The binder covered a largely hydrophobic surface on its target, a two-component transcriptional regulator of the winged helix family from Alphaproteobacteria. An exposed β-strand ran through this surface, with helices on either side. The 77-residue minibinder paired its fourth strand with that strand and laid its helix along one flank.

Target sequence: MMPKESGIQFLTRMKKNQPPIIMLTAMADVDDRINGLELGAADYLAKPFEVKELILRIKNLLYWKTSYTQVVRFGPYEFDLDKNSLTCQKNKIHLTTNESKLLNILAKKYGRIVAREEIVLNNEEELTERAVDARVARLRNKIERKPKNPLYLHTIRNKGYMLRET

Starting binder: SKAEFLRVVRILKNFLKEMAEEGTPLLPGKVTSIDVEVDENLTLARVSAVDDDGNSVTFDLIEDGDTILIIINVKHN

Computed backbone of the complex, before any changes:
């Protein structure tokens, strides 16, 4: 059995790399609520609480967390899904509009196979399957040390493409 | 209290069930299970939903007398 610790002790231990945390606390413990927020709890809710209040606070934090996880990382790269920008160790790597759109589709489904047809259908402009293959090749030249033996942007024979660090 | 701790666990389980039924970009695959794990003293719990692509939303609960911490983790595969 792990020794119990107070909510404040836990927050202190977790301080700098915390996931979103909601603190549900008794109303009589005002100083602990204030201290929890000062130590970086994402939110608090006093007991007794309405179920709707808890759910709304959870939804807000899940939405905030989703915004925070709009960056997909693979190898030394970070791709920002909102800005369509790629960096390598904090240095911006220039992608054409077409390259950034392709990477966006693949990164949203990181670790999953994306069929050529799916890439075509999710593109806002008309795109042929042959054009998809050409964009993949150009993107590989920018992110792979050896484009013919990729570490990140994989061809899955007879199925499509997948972004995943190997 | 133990009753309040279990009430929170049930609230979070129901929330994940509703989220899975309505659909969410956090779990784009098909949700195959919603799992609840609690320790025997009812001071630690994990409530999670996992889709068939391995994406997950997890709540870890820690109860300390008058305080329940809900830790929210999202994994995107």
């Amino acid at each position: 059995m792990m020794p119990k610790e107070s909510g404040i002790q836990f927050l202190t231990r977790m301080k700098k790399n915390q996931p979103p945390i909601i603190m549900l606390t008794a109303m009589a413990d005002v100083d602990d609520r204030i201290n929890g927020l000062e130590l970086g709890a994402a939110d608090y809710l006093a007991k007794p609480f309405e179920v709707k209040e808890l759910i709304l606070r959870i939804k807000n934090l899940l939405y905030w967390k989703t915004s925070y996880t709009q960056v997909v990382r693979f190898g030394p790269y970070e791709f920002d899904l909102d800005k369509n920008s790629l960096t390598c160790q904090k240095n911006k790597i220039h992608l054409t509009t077409n390259e950034s759109k392709l990477l966006n589709i693949l990164a949203k489904k990181y670790g999953r196979i994306v069929a050529r047809e799916e890439i075509v259908l999710n593109n806002e402009e008309e795109l042929t399957e042959r054009a998809v293959d050409a964009r993949v090749a150009r993107l590989r030249n920018k992110i792979e040390r050896k484009p013919k033996n990729p570490l990140y942007l994989h061809t899955i024979r007879n199925k499509g493409y997948m972004l995943r660090e190997t | 209290s133990k009753a309040e701790f279990l009430r929170v666990v049930r609230i979070l389980k129901n929330f994940l069930k509703e989220m899975a039924e309505e659909g969410t970009p956090l779990l784009p695959g098909k949700v195959t299970s919603i799992d609840v794990e609690v320790d025997e003293n009812l001071t630690l719990a994990r409530v999670s939903a996992v889709d068939d692509d391995g994406n997950s939303v997890t709540f870890d609960l820690i109860e300390d007398g008058d305080t329940i911490l809900i830790i929210i983790n999202v994994k995107h595969n």

All structures and outcomes here were predicted by a model, and none was verified by experiment. Each variant was built on the best design so far. Residues belong to the binder unless marked as the target's.

## Variant 1

The substitutions were Arg7 to Lys, Ile11 to Leu, Phe15 to Arg and Leu69 to Met. Arg7 had touched target Phe49, Ile11 and Phe15 had covered a hydrophobic stretch from target Phe49 to Leu62, and Leu69 had met target Gly7 and Met23. Predicted binding went sharply downward. No reliable placement emerged, plausibly because Arg15 brought a charge onto a nonpolar surface.

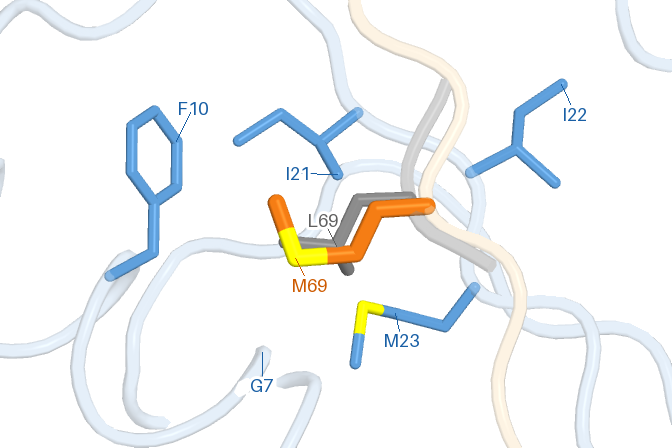
Leu69 to Met near target Gly7, Phe10 and Met23, with the old side chain gray, the new one orange and target residues blue. Each close-up shows one of several predicted models, with close polar atoms joined by dashes; the description keeps to bonds found in a majority of the models.

## Variant 2

This variant combined Asn41 to Asp, Asp64 to Asn and Ile70 to Pro. Asn41 had no steady contact, Asp64 had hydrogen-bonded to target Gly7, and Ile70 had paired backbones with target Ile22. Introducing these greatly lowered predicted affinity. The binder shifted, Asn64 moved to target Glu5, and Pro70 only grazed target Pro20 and Ile21. Proline lacks a backbone NH, so it probably disrupted the strand pairing.

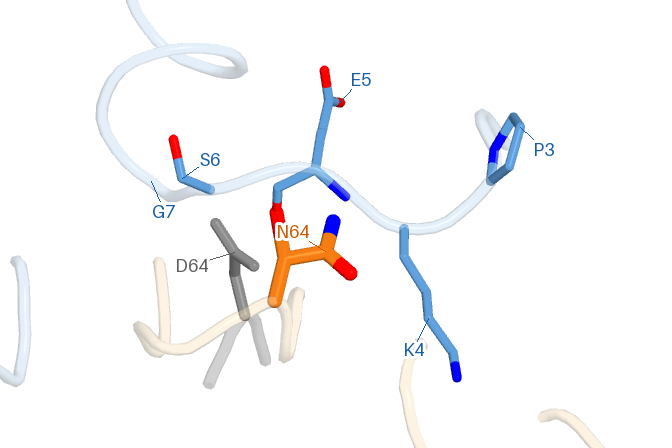
Asp64 to Asn beside target Glu5, Ser6 and Gly7.

## Variant 3

Next came Phe15 to Val, Ile62 to Leu, Ile68 to Lys and Ile72 to Pro. Phe15 had covered target Ile55, Ile58, Lys59 and Leu62, and Ile62 had touched target Phe10. Ile68 and Ile72 had paired backbones with target Leu24 and Pro20, respectively. With these substitutions, the modelled complex was less stable. The binder moved, Val15 settled toward target Val51, and both backbone pairings disappeared, a likely source of the loss.

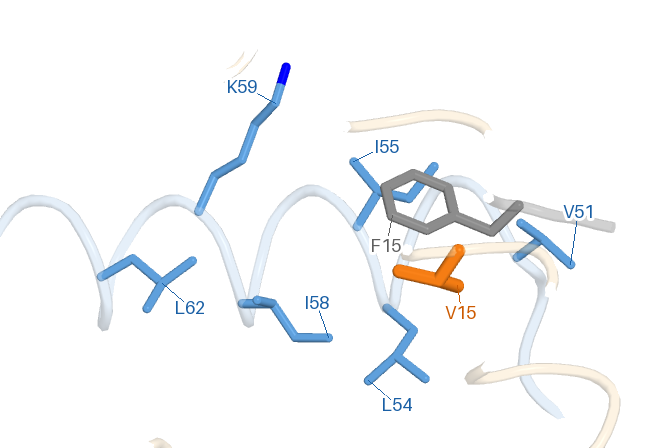
Phe15 to Val among target Val51, Ile55, Ile58 and Leu62.

## Variant 4

Val8 to Phe and Ile11 to Tyr came with Leu26 to Tyr and Ile71 to Arg. The old residues had rested on target side chains including Leu24, Val51, Leu62 and Phe10, respectively. The variant showed greatly reduced predicted binding. It could not be placed with confidence, so crowding by the rings and burial of Arg71 remained only possible explanations.

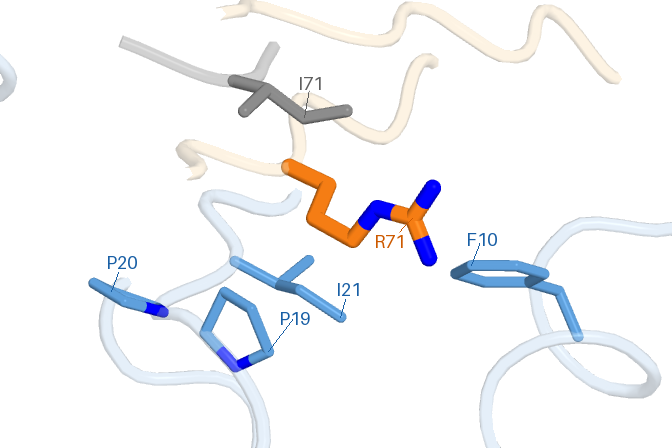
Ile71 to Arg near target Phe10, Pro19 and Ile21.

## Variant 5

The changes were Phe15 to Leu, Asn73 to Thr and His76 to Gln. Phe15 had spanned target Ile55 to Leu62, Asn73 had brushed target Pro19, and His76 had no steady partner. Predicted binding moved in neither direction appreciably, and the starting design stayed. Leu15 kept only target Ile58, while Met19 picked up target Leu62. A smaller hydrophobic residue apparently sufficed, perhaps with that neighbour's help.

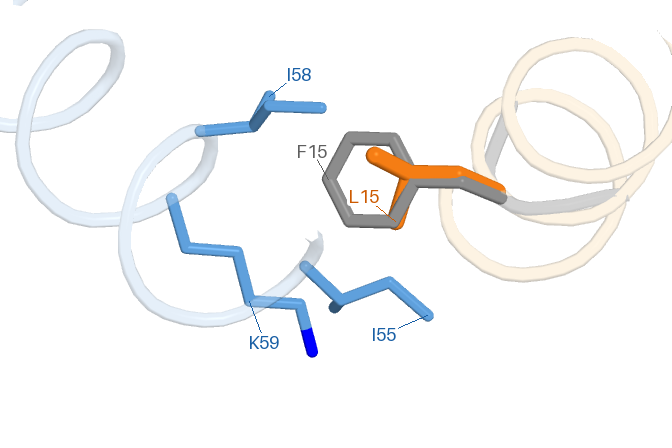
Phe15 to Leu by target Ile55, Ile58 and Lys59, with the old binder overlaid on the new pose.

## Variant 6

This one carried Arg7 to Trp, Ile62 to Phe, Leu69 to Phe and Asn73 to Thr. Arg7 had touched target Phe49, Ile62 target Phe10, and Leu69 target Gly7 and Met23. Introducing the set raised predicted affinity, and all four substitutions were carried forward in the best design so far.

Trp7 covered target Phe49 and Val51. Phe62 lay on target Gly7, Ile8 and Leu11, and Phe69 reached target Ile8, Leu11, Met23 and Leu37. Thr73 made no steady contact. The broad rings probably buried more hydrophobic surface, although none was tested alone.

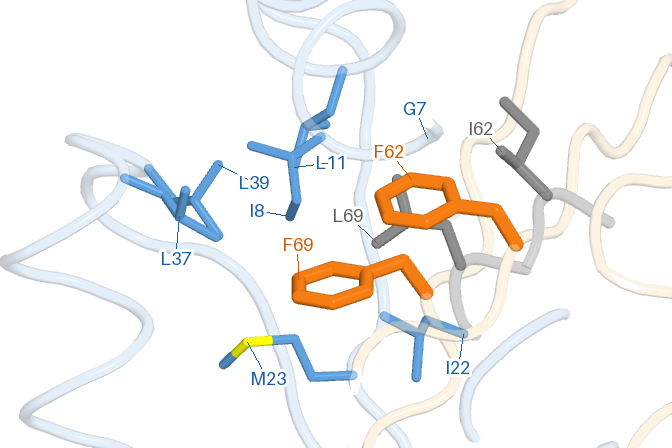
Leu69 to Phe and Ile62 to Phe among target Ile8, Leu11, Met23 and Leu37.

## Variant 7

Glu22 to Ile and Glu40 to Asp, both off the interface, accompanied Phe69 to Gly and Ile72 to Arg. Phe69 had filled the patch around target Met23, and Ile72 had paired with target Pro20. With these changes, the complex was predicted to be less stable. Gly69 hardly reached the target, and Arg72 traded the strand pairing for a hydrogen bond to target Leu61. That bond probably could not repay the lost ring and pairing.

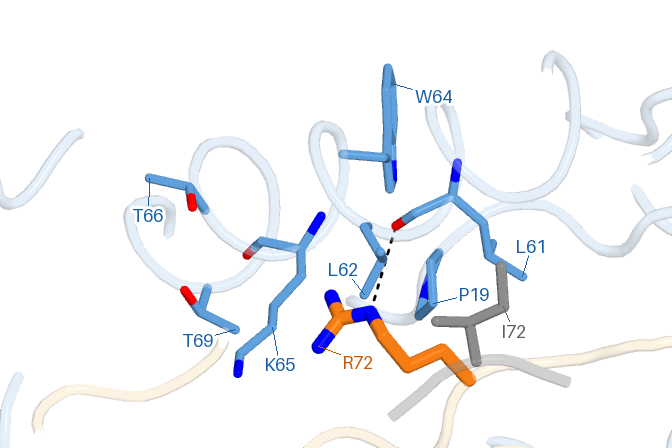
Ile72 to Arg near target Leu61 and Leu62, with the old binder overlaid on the new pose.

## Variant 8

The substitutions were Ile11 to Thr, Arg46 to Ala and Phe62 to Met. Ile11 had sat against target Val51, Leu54 and Ile55, Arg46 had skimmed target Met1, and Phe62 had covered target Gly7, Ile8 and Leu11. The variant showed much weaker computed binding. In a shifted pose, Thr11 kept only target Ile55, Met62 moved to target Phe10, and Asp64 lost its salt bridge to target Arg33. Thinner packing on both flanks was the likely cause.

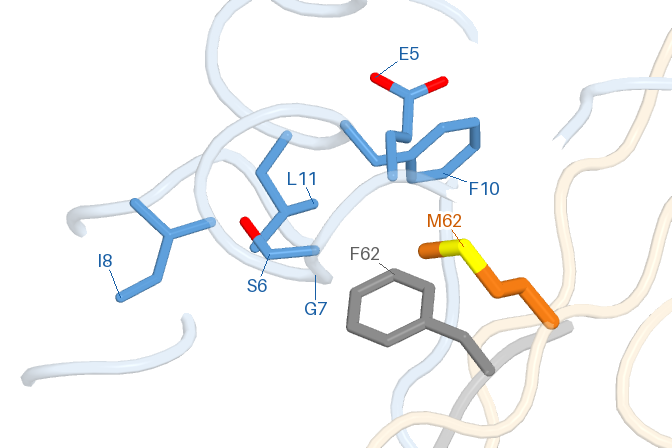
Phe62 to Met near target Ile8, Phe10 and Leu11.

## Variant 9

Glu4 to Lys came with Leu26 to Phe and Ile70 to Asp. Glu4 had formed a salt bridge with target Lys47, Leu26 had touched target Leu62 and Tyr63, and Ile70 had paired with target Ile22. The direction of predicted binding was steeply downward. Lys4 lost the bridge, while Asp70 formed one with target Lys47 and paired with target Leu24 instead. A charge in the hydrophobic strand may have pulled it out of register.

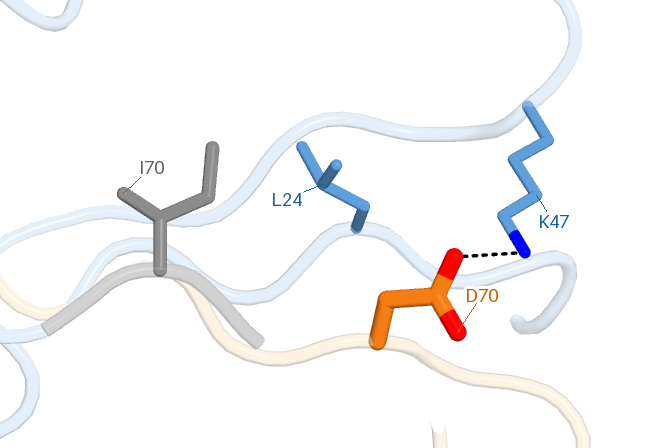
Ile70 to Asp by target Leu24 and Lys47, with the old binder overlaid on the new pose.

## Variant 10

This variant joined Leu12 to Glu, Phe15 to Tyr and Phe62 to Leu. Leu12 and Phe15 had shared target Ile58, while Phe62 had lain by target Ile8. Introducing them lowered predicted affinity severely. The model found no dependable arrangement. A carboxylate and a hydroxyl may have been too costly to bury against the target helix.

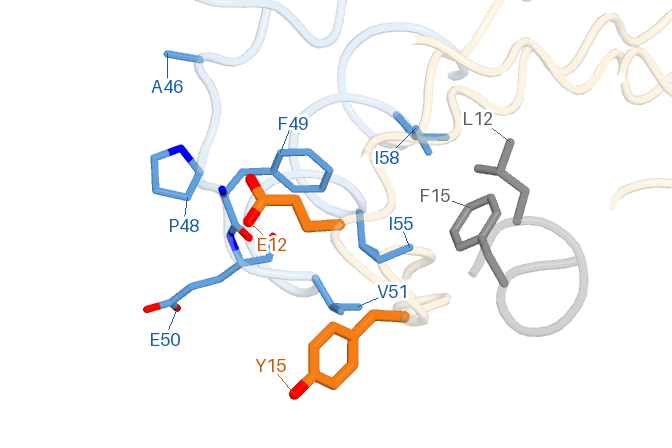
Phe15 to Tyr and Leu12 to Glu near target Val51, Ile55 and Ile58, with the variant overlaid on the earlier pose.

## Variant 11

Next were Trp7 to Leu, Arg46 to Lys and Ile68 to Asn. Trp7 had covered target Phe49 and Val51, Arg46 was peripheral, and Ile68 had both paired with and leaned on target Leu24. Once the binder acquired these, the modelled complex was far less stable. Leu7 scarcely reached target Phe49, Asn68 left target Leu24 for Lys47, and Phe62 lost its patch as the binder shifted. Positions 7 and 68 probably lacked enough nonpolar surface.

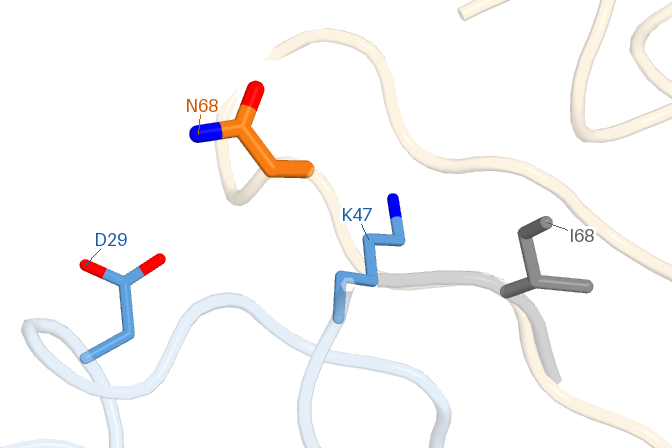
Ile68 to Asn near target Asp29 and Lys47, with the old binder overlaid on the new pose.

## Variant 12

The changes were Ile11 to Tyr, Ile70 to Ala and Ile72 to Phe. These isoleucines had contacted target residues including Leu54, Leu24 and Leu61, respectively. The variant showed a large drop in predicted binding. No convincing complex formed. Two larger rings and a truncated side chain probably fitted the surface poorly, despite their largely hydrophobic character.

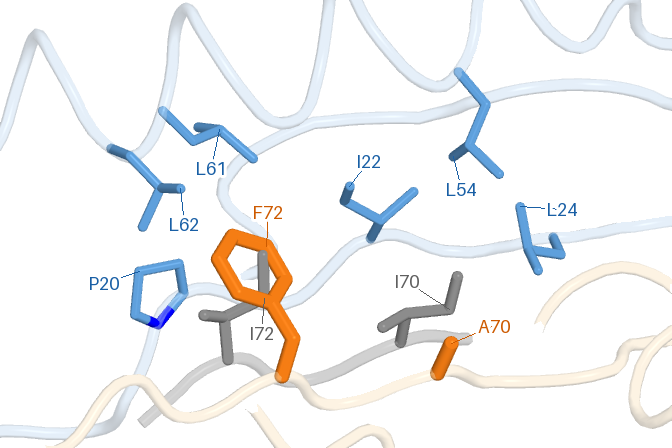
Ile72 to Phe and Ile70 to Ala among target Ile22, Leu24, Leu61 and Leu62.

## Variant 13

Val8 to Ile and Glu22 to Phe came with Phe59 to Lys and Phe62 to Val. Val8 had touched target Leu24, Phe59 target Ile58, and Phe62 the patch at target Ile8 and Leu11, while Glu22 had no steady partner. Predicted binding headed sharply downward. Ile8 of the binder added target Phe49, but Lys59 nearly lost target Ile58, and Val62 reached only target Gly7 and Phe10. Removing both interface rings likely outweighed the gain.

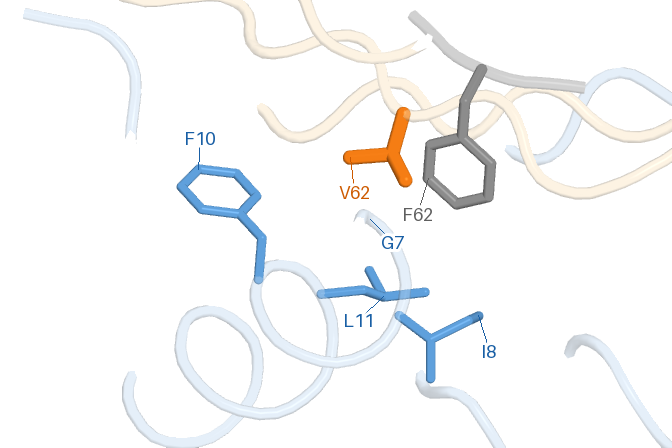
Phe62 to Val beside target Gly7, Ile8, Phe10 and Leu11.

## Variant 14

This set was Met19 to Ile, Pro25 to Thr, Asp64 to Glu and Ile71 to Thr. The first two had little or no contact, Asp64 had bridged to target Arg33, and Ile71 had rested on target Phe10, Leu11 and Pro19. Introducing the set lowered expected affinity. Glu64 hydrogen-bonded to target Gly7 instead, Thr71 met target Phe10, Met14 and Ile21, and Phe62 lost target Ile8 and Leu11. The missing bridge and looser packing may both have contributed.

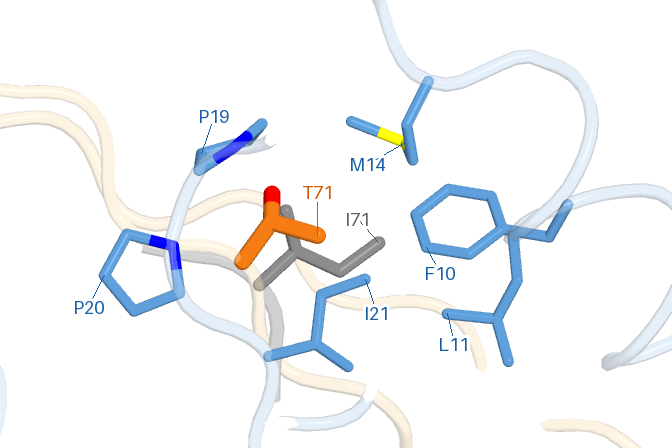
Ile71 to Thr among target Phe10, Leu11, Met14 and Ile21.

## Variant 15

The substitutions were Ile11 to Gln, Thr24 to Pro, Phe62 to Arg and Asp66 to Glu. Ile11 and Phe62 had occupied the two hydrophobic flanks, while Thr24 and Asp66 had hydrogen-bonded to target Tyr63 and Lys47, respectively. With these in place, the computed complex was less stable. The binder shifted, Gln11 retained only target Val51, and Arg62 bridged to target Glu5 but approached the like-charged target Arg13. The new bridge seemingly did not replace the lost packing.

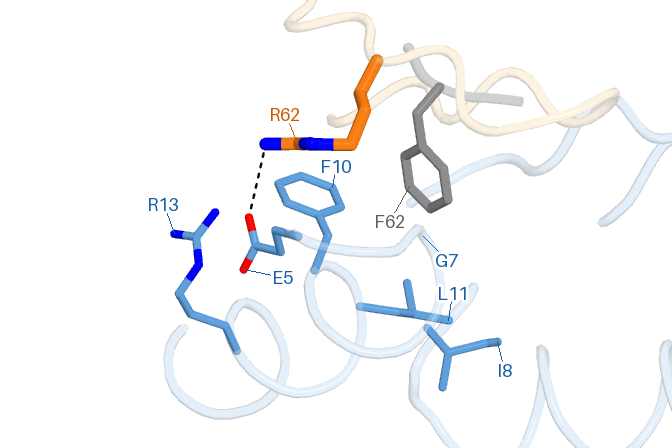
Phe62 to Arg near target Glu5, Phe10 and Arg13.

## Variant 16

Glu22 to Arg came with Pro25 to Ile and Asp66 to Gly. Only Asp66 had held a steady contact, through its backbone to target Lys47. The variant showed essentially unchanged predicted binding and was not carried forward. Gly66 kept that bond, which needed no side chain. Ile25 gained target Tyr68 and Gln70, but Ile11 and Ile72 each lost some packing, perhaps cancelling the benefit.

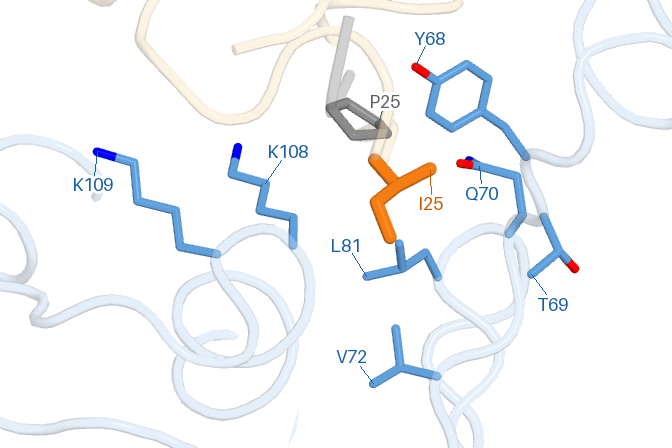
Pro25 to Ile beside target Tyr68, Thr69 and Gln70.

## Variant 17

This variant carried Glu4 to Ser, Leu12 to Lys, Phe62 to Leu and Ile70 to Val. The old side chains had engaged target residues including Lys47, Ile58, Leu11 and Leu24, respectively. Predicted binding went far downward. With no trustworthy placement, contacts could not explain the result, though losing a salt bridge and trimming several hydrophobic contacts may have added up.

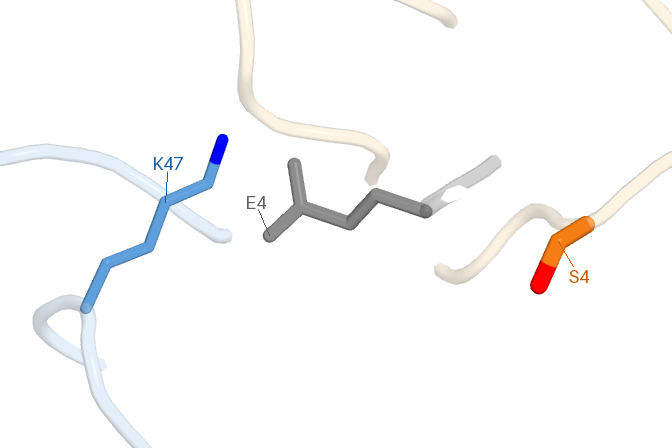
Glu4 to Ser near target Lys47, with the variant overlaid on the earlier pose.

## Variant 18

The changes were Thr32 to Asp, Leu44 to Glu and Ile71 to Leu. Thr32 had no steady contact, Leu44 had brushed target Pro3, and Ile71 had touched target Phe10, Leu11 and Pro19. Introducing them raised predicted affinity, and all three were kept. Glu44 hydrogen-bonded to the backbone of target Gly7, Leu71 exchanged target Pro19 for Ile21, and Asp32 stayed off the interface. The new bond, a better-fitting leucine or both could have been responsible.

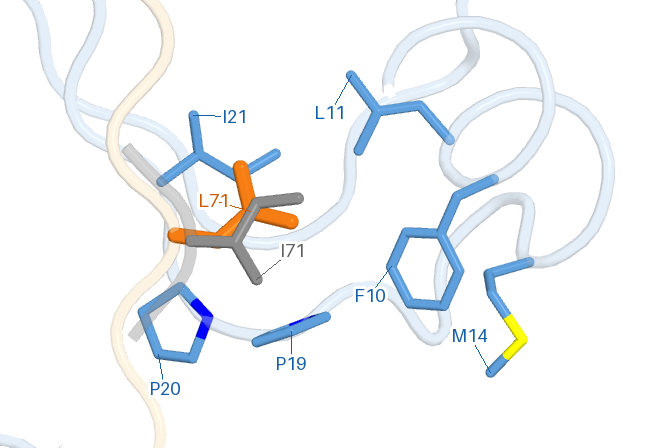
Ile71 to Leu among target Phe10, Leu11, Pro19 and Ile21.

## What this target wanted

The best design overall was variant 18, which also carried the substitutions of variant 6.

Final binder: SKAEFLWVVRILKNFLKEMAEEGTPLLPGKVDSIDVEVDENLTEARVSAVDDDGNSVTFDLFEDGDTIFILITVKHN

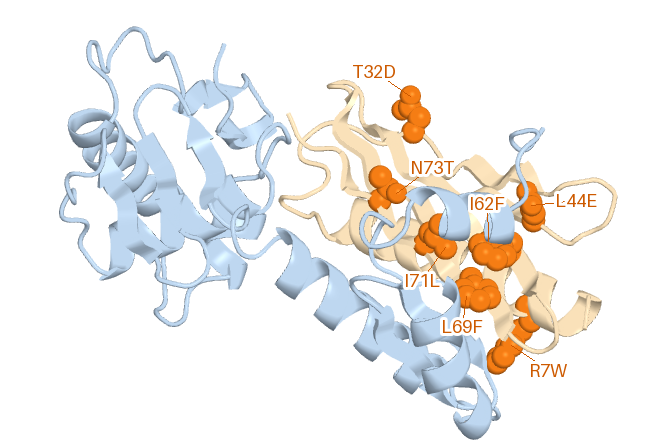
The whole final complex, with the target pale blue, the binder pale orange and side chains that differ from the start as orange spheres.

The predictions favored an intact fourth strand, with Ile68, Ile70 and Ile72 paired to target Leu24, Ile22 and Pro20. On one flank they favored large hydrophobic side chains, Phe62, Phe69 and Leu71, around target Leu11. On the other, Trp7, Ile11, Leu12, Phe15 and Phe59 covered the surface from target Phe49 to Leu62, with leucine apparently tolerated at position 15. Acidic residues suited the rim, where Glu4 met target Lys47, Asp64 met target Arg33 and Glu44 met target Gly7.

The predictions disfavored proline in the pairing strand, polar or charged residues on the hydrophobic patches, smaller replacements for the rings at 7, 62 and 69, and tyrosine at 11. Because substitutions always came in groups, each of these preferences remained an inference about its position.